Student: The target is a type I restriction modification DNA specificity domain-containing protein from Gammaproteobacteria.

Target sequence: MPPISDEEKPFEIPANWEWVRFGTITTSRLGKMLDKAKNKGTPKKYIRNVNVQWDNISIDDVNEMKFEDNELSEFILRNGDLLICEGGEPGRCAIWNKPGEFYFQKALHRVRTFCNIPERILAIHLKNDSLNGRLANLFTGVTIKHLPGDKLQQYVIPLMPLNEQTNIIEKLNFLLDICDSLSKEIKSSQQTQLHLADALTDAAIN

Starting minibinder: MARPLTASQQERLEKIVASLRSAIFFIDWPDFKKALKKLLKGYKSATSDAEIDRFLDSLEDLFAEFARPPPPRR

Backbone model:
Amino acid sequence: MPPISDEEKPFEIPANWEWVRFGTITTSRLGKMLDKAKNKGTPKKYIRNVNVQWDNISIDDVNEMKFEDNELSEFILRNGDLLICEGGEPGRCAIWNKPGEFYFQKALHRVRTFCNIPERILAIHLKNDSLNGRLANLFTGVTIKHLPGDKLQQYVIPLMPLNEQTNIIEKLNFLLDICDSLSKEIKSSQQTQLHLADALTDAAIN
Amino acid sequence: MARPLTASQQERLEKIVASLRSAIFFIDWPDFKKALKKLLKGYKSATSDAEIDRFLDSLEDLFAEFARPPPPRR
């Protein structure tokens, strides 16, 4: 992959951070192509774009397609896998954490990191760059936008030390919990009171 | 307990949170948490759309204060 140019670095970062290409810290692949005429093997559940929302995966409506036995290890989803939409809303992503045996369709990238980097850090960067418009620079296509694997590999992100990564994840979880509590009608006082009480307690103590 | 948000208020909240999420790497977290505590106490008793809208106004201002972008490259 080419060296990262100064034009690819949109802001200053602390000296102990590093600009990296996504492909240098990850492995990724697309899922299996659905082809009812050509697919062989045993029907298996698979995840597609509509199942993957920002920071959430729904398995309420999953489809099946045939997988041969020698394909199963290639396409299996494992706890912690980052799933990134290749089409539809390219870059939309979430972490896989559902129980059971699931596979994934060609419309999704499955991404795993090296060296203890939490996949969640990558998901944070993808969401941020979707919101600020920088992610769109990687898309291809005129009418229907795609995020191809080679563009994903070239995606430039700032990477902080591991302890700072953990702190950022905790801060984001706190914000998302507050947002979730504020936006939903409270049906179960136990769960909702715990989240809101935690937010008020954190504010009072720290 | 505060009222559930309307669809319009929920969309507004999501946009406010999104603005802070983009700056999550650079927030002065201790000062942010102190200011947020004050706002959450006020929301706890909000019962009308007007009270919720004023809370969202204040939340938007708070998040905008802390969501400053990182300095541009020189």

All structures and binding outcomes here come from prediction, not measurement.

What happens with serine in place of Ala2 and glutamine in place of Arg3, in the binder's opening loop?

Tutor: The pair is expected to help and becomes the running best. Position 2 stays clear of the target, Gln3 only grazes target Lys187, and binder Leu36 gains contact with target Phe174. Little in these contacts explains the gain.

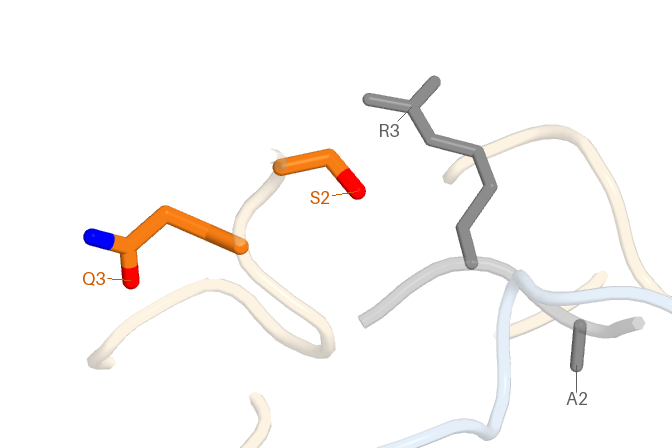
Serine and glutamine in place of Ala2 and Arg3, old binder overlaid on the new pose, with old side chains gray, new ones orange and no target residue (blue in later views) near enough to draw. Each close-up shows one of several predicted models, with close polar atoms joined by dashes; only those that persist from model to model count as bonds in the text.

Student: How about arginine in place of Phe32 in helix 2, and proline in place of loop residue Ser45?

Tutor: That ranks far lower, and no reliable binding arrangement emerges. Phe32 rests against target Leu175, while Ser45 only skims target Gln193. A charge may suit that greasy contact badly, though proline could also strain the backbone.

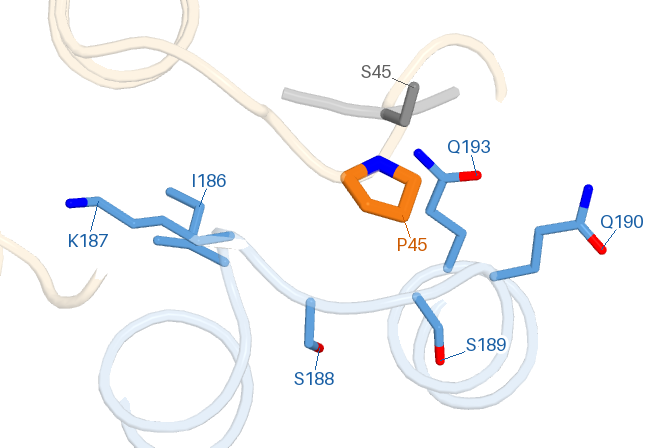
Proline in place of Ser45, overlaid on the earlier pose near target Ile186 to Gln190 and Gln193.

Student: And tyrosine in place of Pro4, with serine in place of Tyr43 in helix 2?

Tutor: This is a much poorer predicted binder. Tyr43's backbone hydrogen bond involving target Gln193 disappears, and Tyr4 merely brushes target Gln190 and Gln191. The binder repositions, separating its Leu13 from target Cys179. Losing the ring at 43 may matter, but neither swap is isolated.

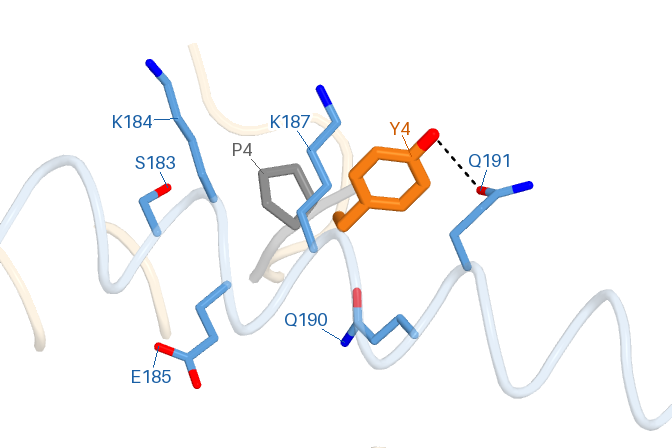
Tyrosine in place of Pro4, near target Lys187, Gln190 and Gln191.

Student: What about isoleucine in place of Leu13 in helix 1, and alanine in place of Leu36 in helix 2?

Tutor: The calculation strongly disfavors them. Leu13 meets target Cys179, Leu182 and Ser183; in the shifted complex, Ile13 meets Ile186 instead. Ala36 loses target Phe174, and binder Ile24 leaves target Ile168 and Lys171. Shortening residue 36 plausibly removes hydrophobic support.

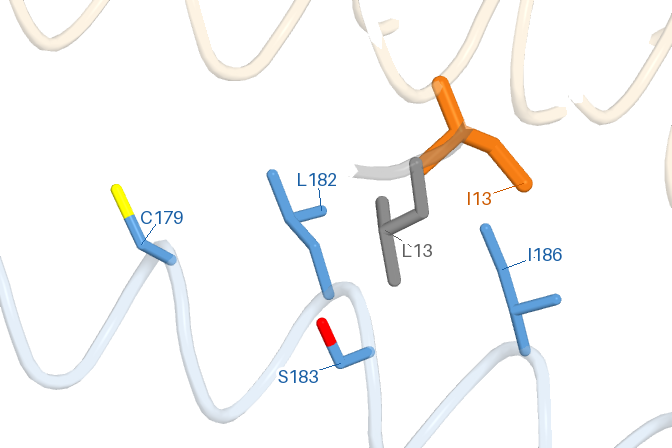
Isoleucine in place of Leu13, with target Cys179, Leu182, Ser183 and Ile186.

Student: Suppose we put tyrosine in place of Leu5 and phenylalanine in place of Tyr43?

Tutor: The ranking hardly moves, so the running best stands. Loop residue 5 gives up target Ser183 and Ile186, while Phe43 trades the Gln193 hydrogen bond for contact with target Leu182 and Glu185. The binder resettles, and gains and losses appear to cancel.

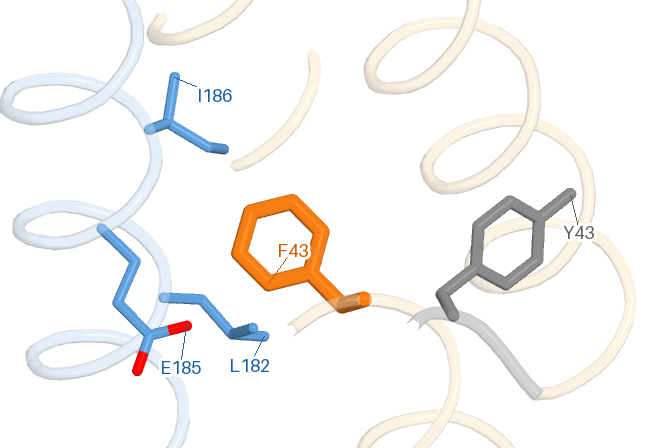
Phenylalanine in place of Tyr43, with target Leu182, Glu185 and Ile186.

Student: What of valine in place of Ile24 and leucine in place of Phe25, where helix 1 ends?

Tutor: They are expected to hurt. Val24 touches target Leu172 instead of Ile168 and Lys171. Leu25 keeps target Trp17, His125 and Ile168 but loses Ile124 and Met160. Two smaller side chains probably fill this largely hydrophobic patch less well.

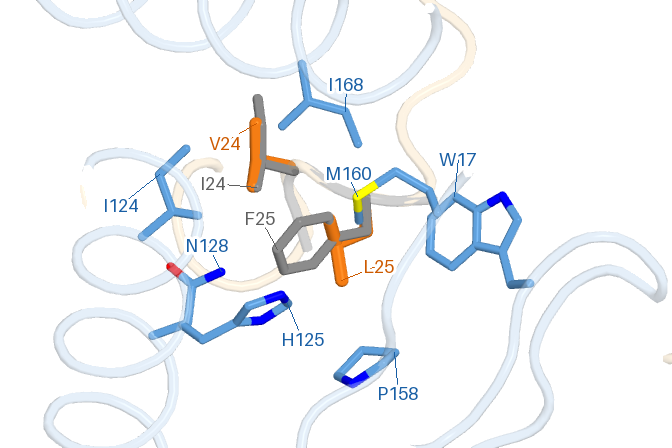
Valine and leucine in place of Ile24 and Phe25, near target Trp17, Ile124, His125, Met160 and Ile168.

Student: How do arginine in place of Lys44, valine in place of Pro70 and glycine in place of Pro71 fare?

Tutor: These loop swaps rank much lower. Arg44 lies against target Ala197, without the earlier backbone hydrogen bond to Gln193. The tail loses its light touch on target Phe11 and Glu12, and binder Arg73 leaves target Lys9 and Phe11. The prolines may keep the tail stiff enough to dock.

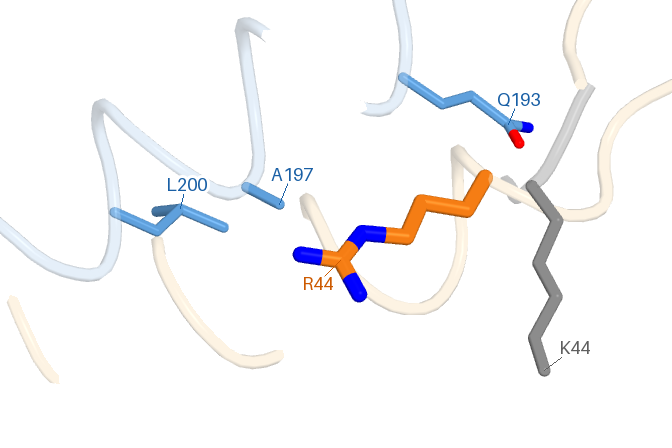
Arginine in place of Lys44, with target Gln193, Ala197 and Leu200.

Student: And isoleucine in place of Leu13 with glutamate in place of Arg73?

Tutor: The pair is expected to hurt badly, leaving the binder's placement uncertain. Leu13 normally lies by target Cys179 and Leu182, and Arg73 forms a salt bridge with target Asp6. Glutamate could repel that aspartate and nearby target Glu12, though its effect is not isolated.

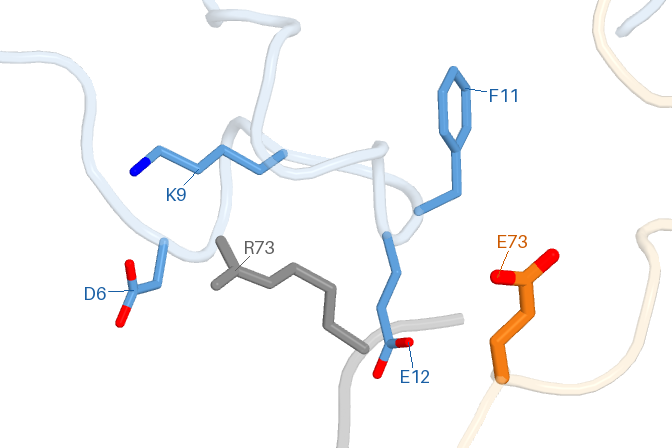
Glutamate in place of Arg73, overlaid on the earlier pose with target Asp6, Lys9, Phe11 and Glu12.

Student: What about glutamate in place of Leu20 in helix 1, and tyrosine in place of Pro72?

Tutor: Again a far poorer predicted binder, with no dependable pose. Leu20 sits against target Leu175, whereas Pro72 only grazes target Pro10. Burying a carboxylate beside leucine would be costly, although the tail swap may contribute.

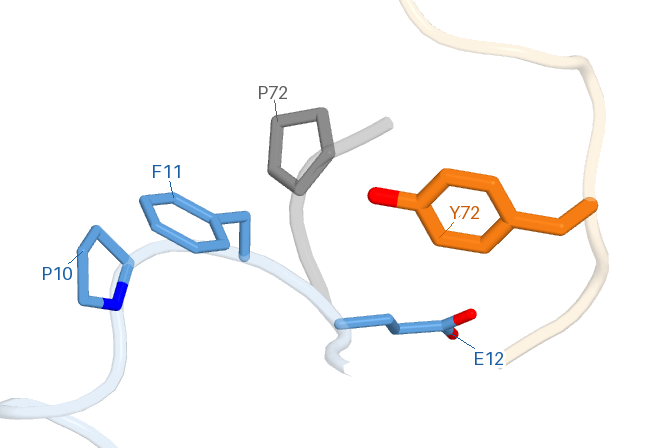
Tyrosine in place of Pro72, overlaid on the earlier pose with target Pro10, Phe11 and Glu12.

Student: Take isoleucine in place of Leu20, phenylalanine in place of Arg21 and aspartate in place of Ser58.

Tutor: The trio ranks higher and becomes the running best. Ile20 retains target Leu175. Phe21 gives up a salt bridge with target Asp55, keeps Lys127 and Leu172, and adds Ile124 and Leu176. Asp58, in helix 3, stays off the target. A ring seems well suited to the hydrophobic site at 21, but the credit belongs to all three together.

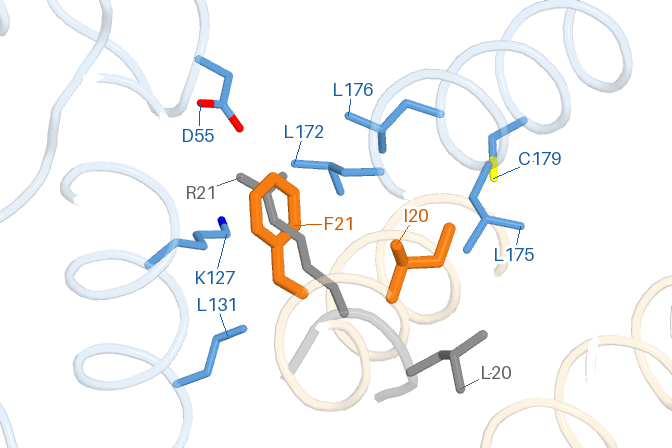
Isoleucine and phenylalanine in place of Leu20 and Arg21, near target Asp55, Lys127, Leu172, Leu175 and Leu176.

Student: What happens with aspartate in place of Ala18 in helix 1, and leucine in place of Phe25?

Tutor: They rank about level with the running best and are not kept. Asp18 holds target Leu131 and adds a salt bridge to Lys127, while Leu25 loses target Met160. A gain may offset a loss, or both effects may be small.

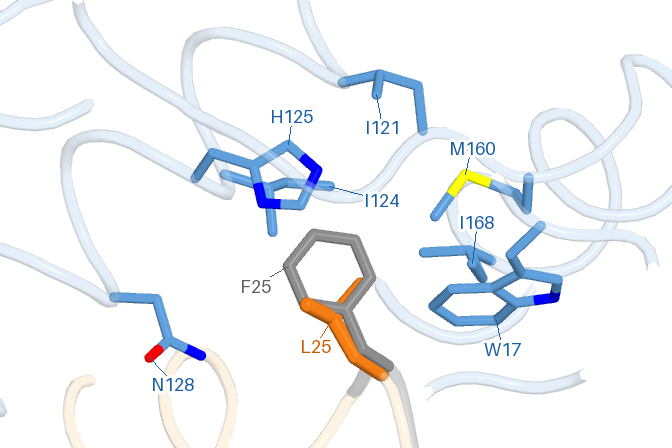
Leucine in place of Phe25, near target Ile124, His125, Met160 and Ile168.

Student: And threonine in place of Ser2 with leucine in place of Phe21?

Tutor: That is heavily disfavored by the calculation. Thr2 loses faint contacts around target Ser188. Leu21 keeps only target Lys127, abandoning Ile124, Leu172 and Leu176, and binder Ile24 loses target Lys171 and Leu172. Hydrophobicity alone seems insufficient at 21; leucine probably lacks the reach.

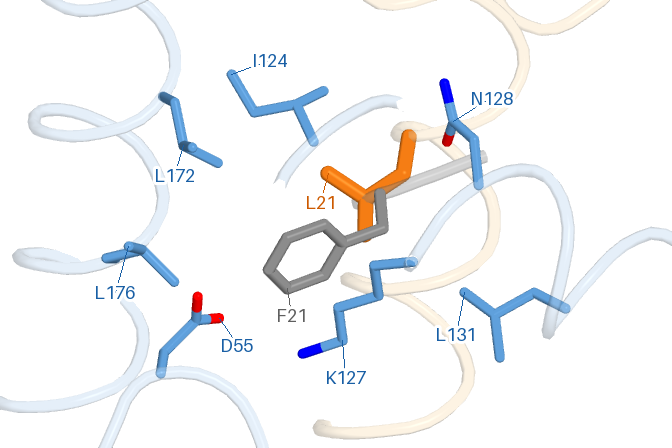
Leucine in place of Phe21, near target Ile124, Lys127, Leu172 and Leu176.

Student: How about isoleucine in place of Leu13 and tyrosine in place of Phe21?

Tutor: The predicted effect is roughly neutral, and the running best stays. Tyr21 preserves the ring's contacts, adds target Leu131 and hydrogen-bonds to target Asp55. Ile13 keeps target Leu182 but drops Ser183. Isoleucine is tolerated here, so its earlier partners, Ala36 and Glu73, look more suspect.

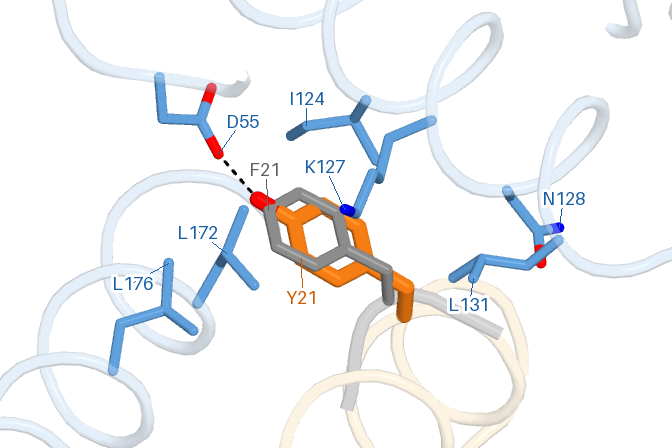
Tyrosine in place of Phe21, near target Asp55, Lys127, Leu131, Leu172 and Leu176.

Student: What of arginine in place of Tyr43 and tryptophan in place of Pro70?

Tutor: They rank far lower, and the prediction finds no convincing arrangement. Tyr43 only skims target Leu194, while Pro70 rests on target Phe11. Such sparse contacts explain little; the ring and the proline may instead support the binder's own shape.

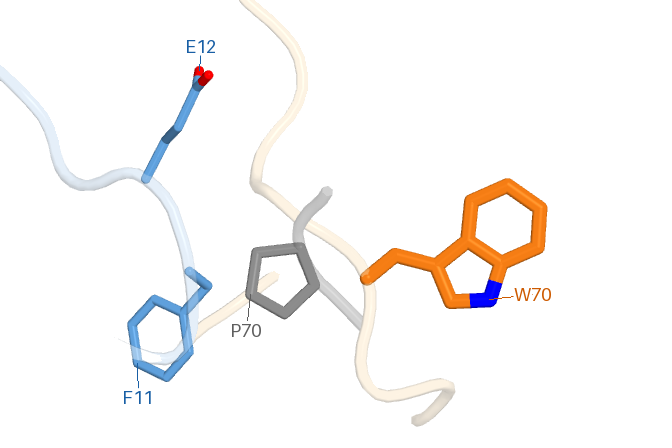
Tryptophan in place of Pro70, overlaid on the earlier pose with target Phe11 and Glu12.

Student: And aspartate in place of Ala18 with phenylalanine in place of Leu59 in helix 3?

Tutor: This is a better predicted binder and becomes the running best. Asp18 again pairs with target Lys127. Leu59 only brushes target Leu182, but Phe59 reaches both Leu182 and Ile178. Binder residues 21, 22 and 25 also engage target Asn128, though Leu13 leaves Leu182. Charge pairing and fuller packing could both contribute.

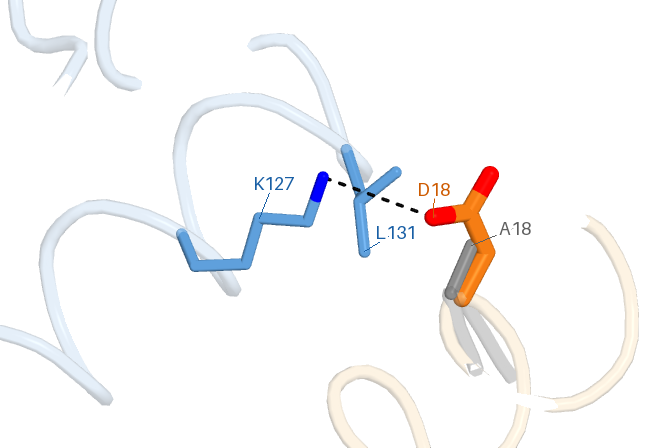
Aspartate in place of Ala18, with target Lys127 and Leu131.

Student: What about glycine in place of Pro4, leucine in place of Thr47 and threonine in place of Arg68?

Tutor: These loop swaps are expected to hurt greatly. Gly4 grazes target Lys187 and Gln190, Thr68 stays clear, and Leu47 moves from near target Thr192 and Gln193 onto Leu182. The binder shifts, its Ile24 losing target Ile168 and its Trp29 losing Lys171. The new hydrophobic contact may come at the expense of central ones.

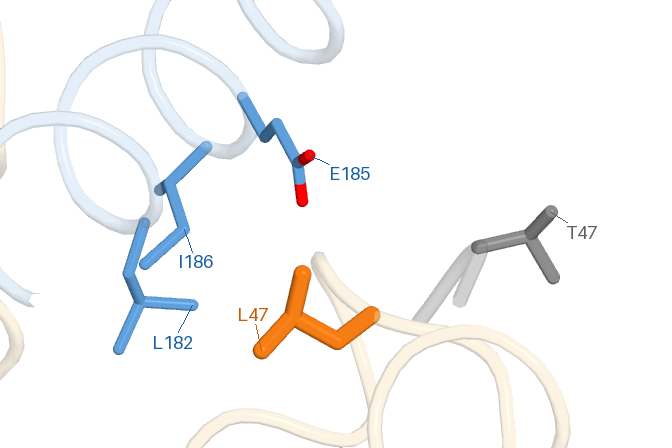
Leucine in place of Thr47, old binder overlaid on the new pose, with target Leu182, Glu185 and Ile186.

Student: Which design comes out best overall?

Tutor: The one carrying Ser2, Gln3, Asp18, Ile20, Phe21, Asp58 and Phe59. It ranks far above the start, with a confidently predicted interface.

Final sequence: MSQPLTASQQERLEKIVDSIFSAIFFIDWPDFKKALKKLLKGYKSATSDAEIDRFLDDFEDLFAEFARPPPPRR

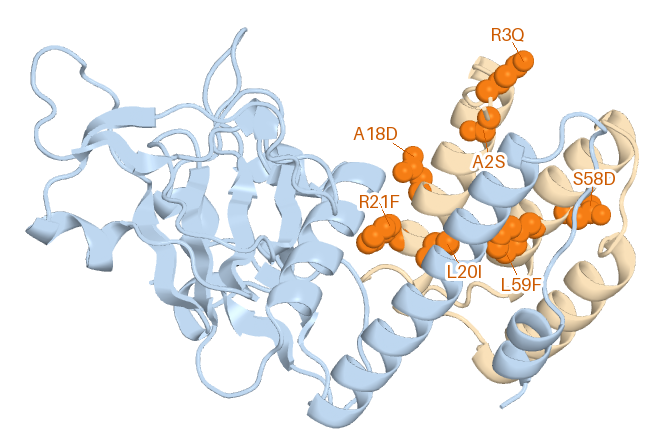
The final complex, target pale blue and binder pale orange, with side chains changed from the start as orange spheres.

Student: So what does this target want from a binder?

Tutor: The predictions favor hydrophobic coverage of the target helix from Ile168 to Leu182. Binder Ile20, Trp29, Phe32 and Phe63 gather around target Leu175, Leu36 covers Phe174, and Phe59 meets Ile178 and Leu182. An aromatic ring at binder position 21, phenylalanine or tyrosine, spans target Ile124, Lys127, Leu172 and Leu176. Beside it, binder Ile24 and Phe25 cover target Ile168, and binder Phe26 meets target Phe11 and Trp17.

At the edges, the favored design pairs its Asp18 with target Lys127 and its Lys44 with target Asp198. It keeps a ring at 43 and a proline-rich tail, with Arg73 beside target Lys9.

The predictions argue against charges at binder positions 20 and 32, smaller side chains at 21, 24 and 36, losing the ring at 43 or the tail prolines, and an acid at 73. Each warning comes from combined swaps, so it remains an inference.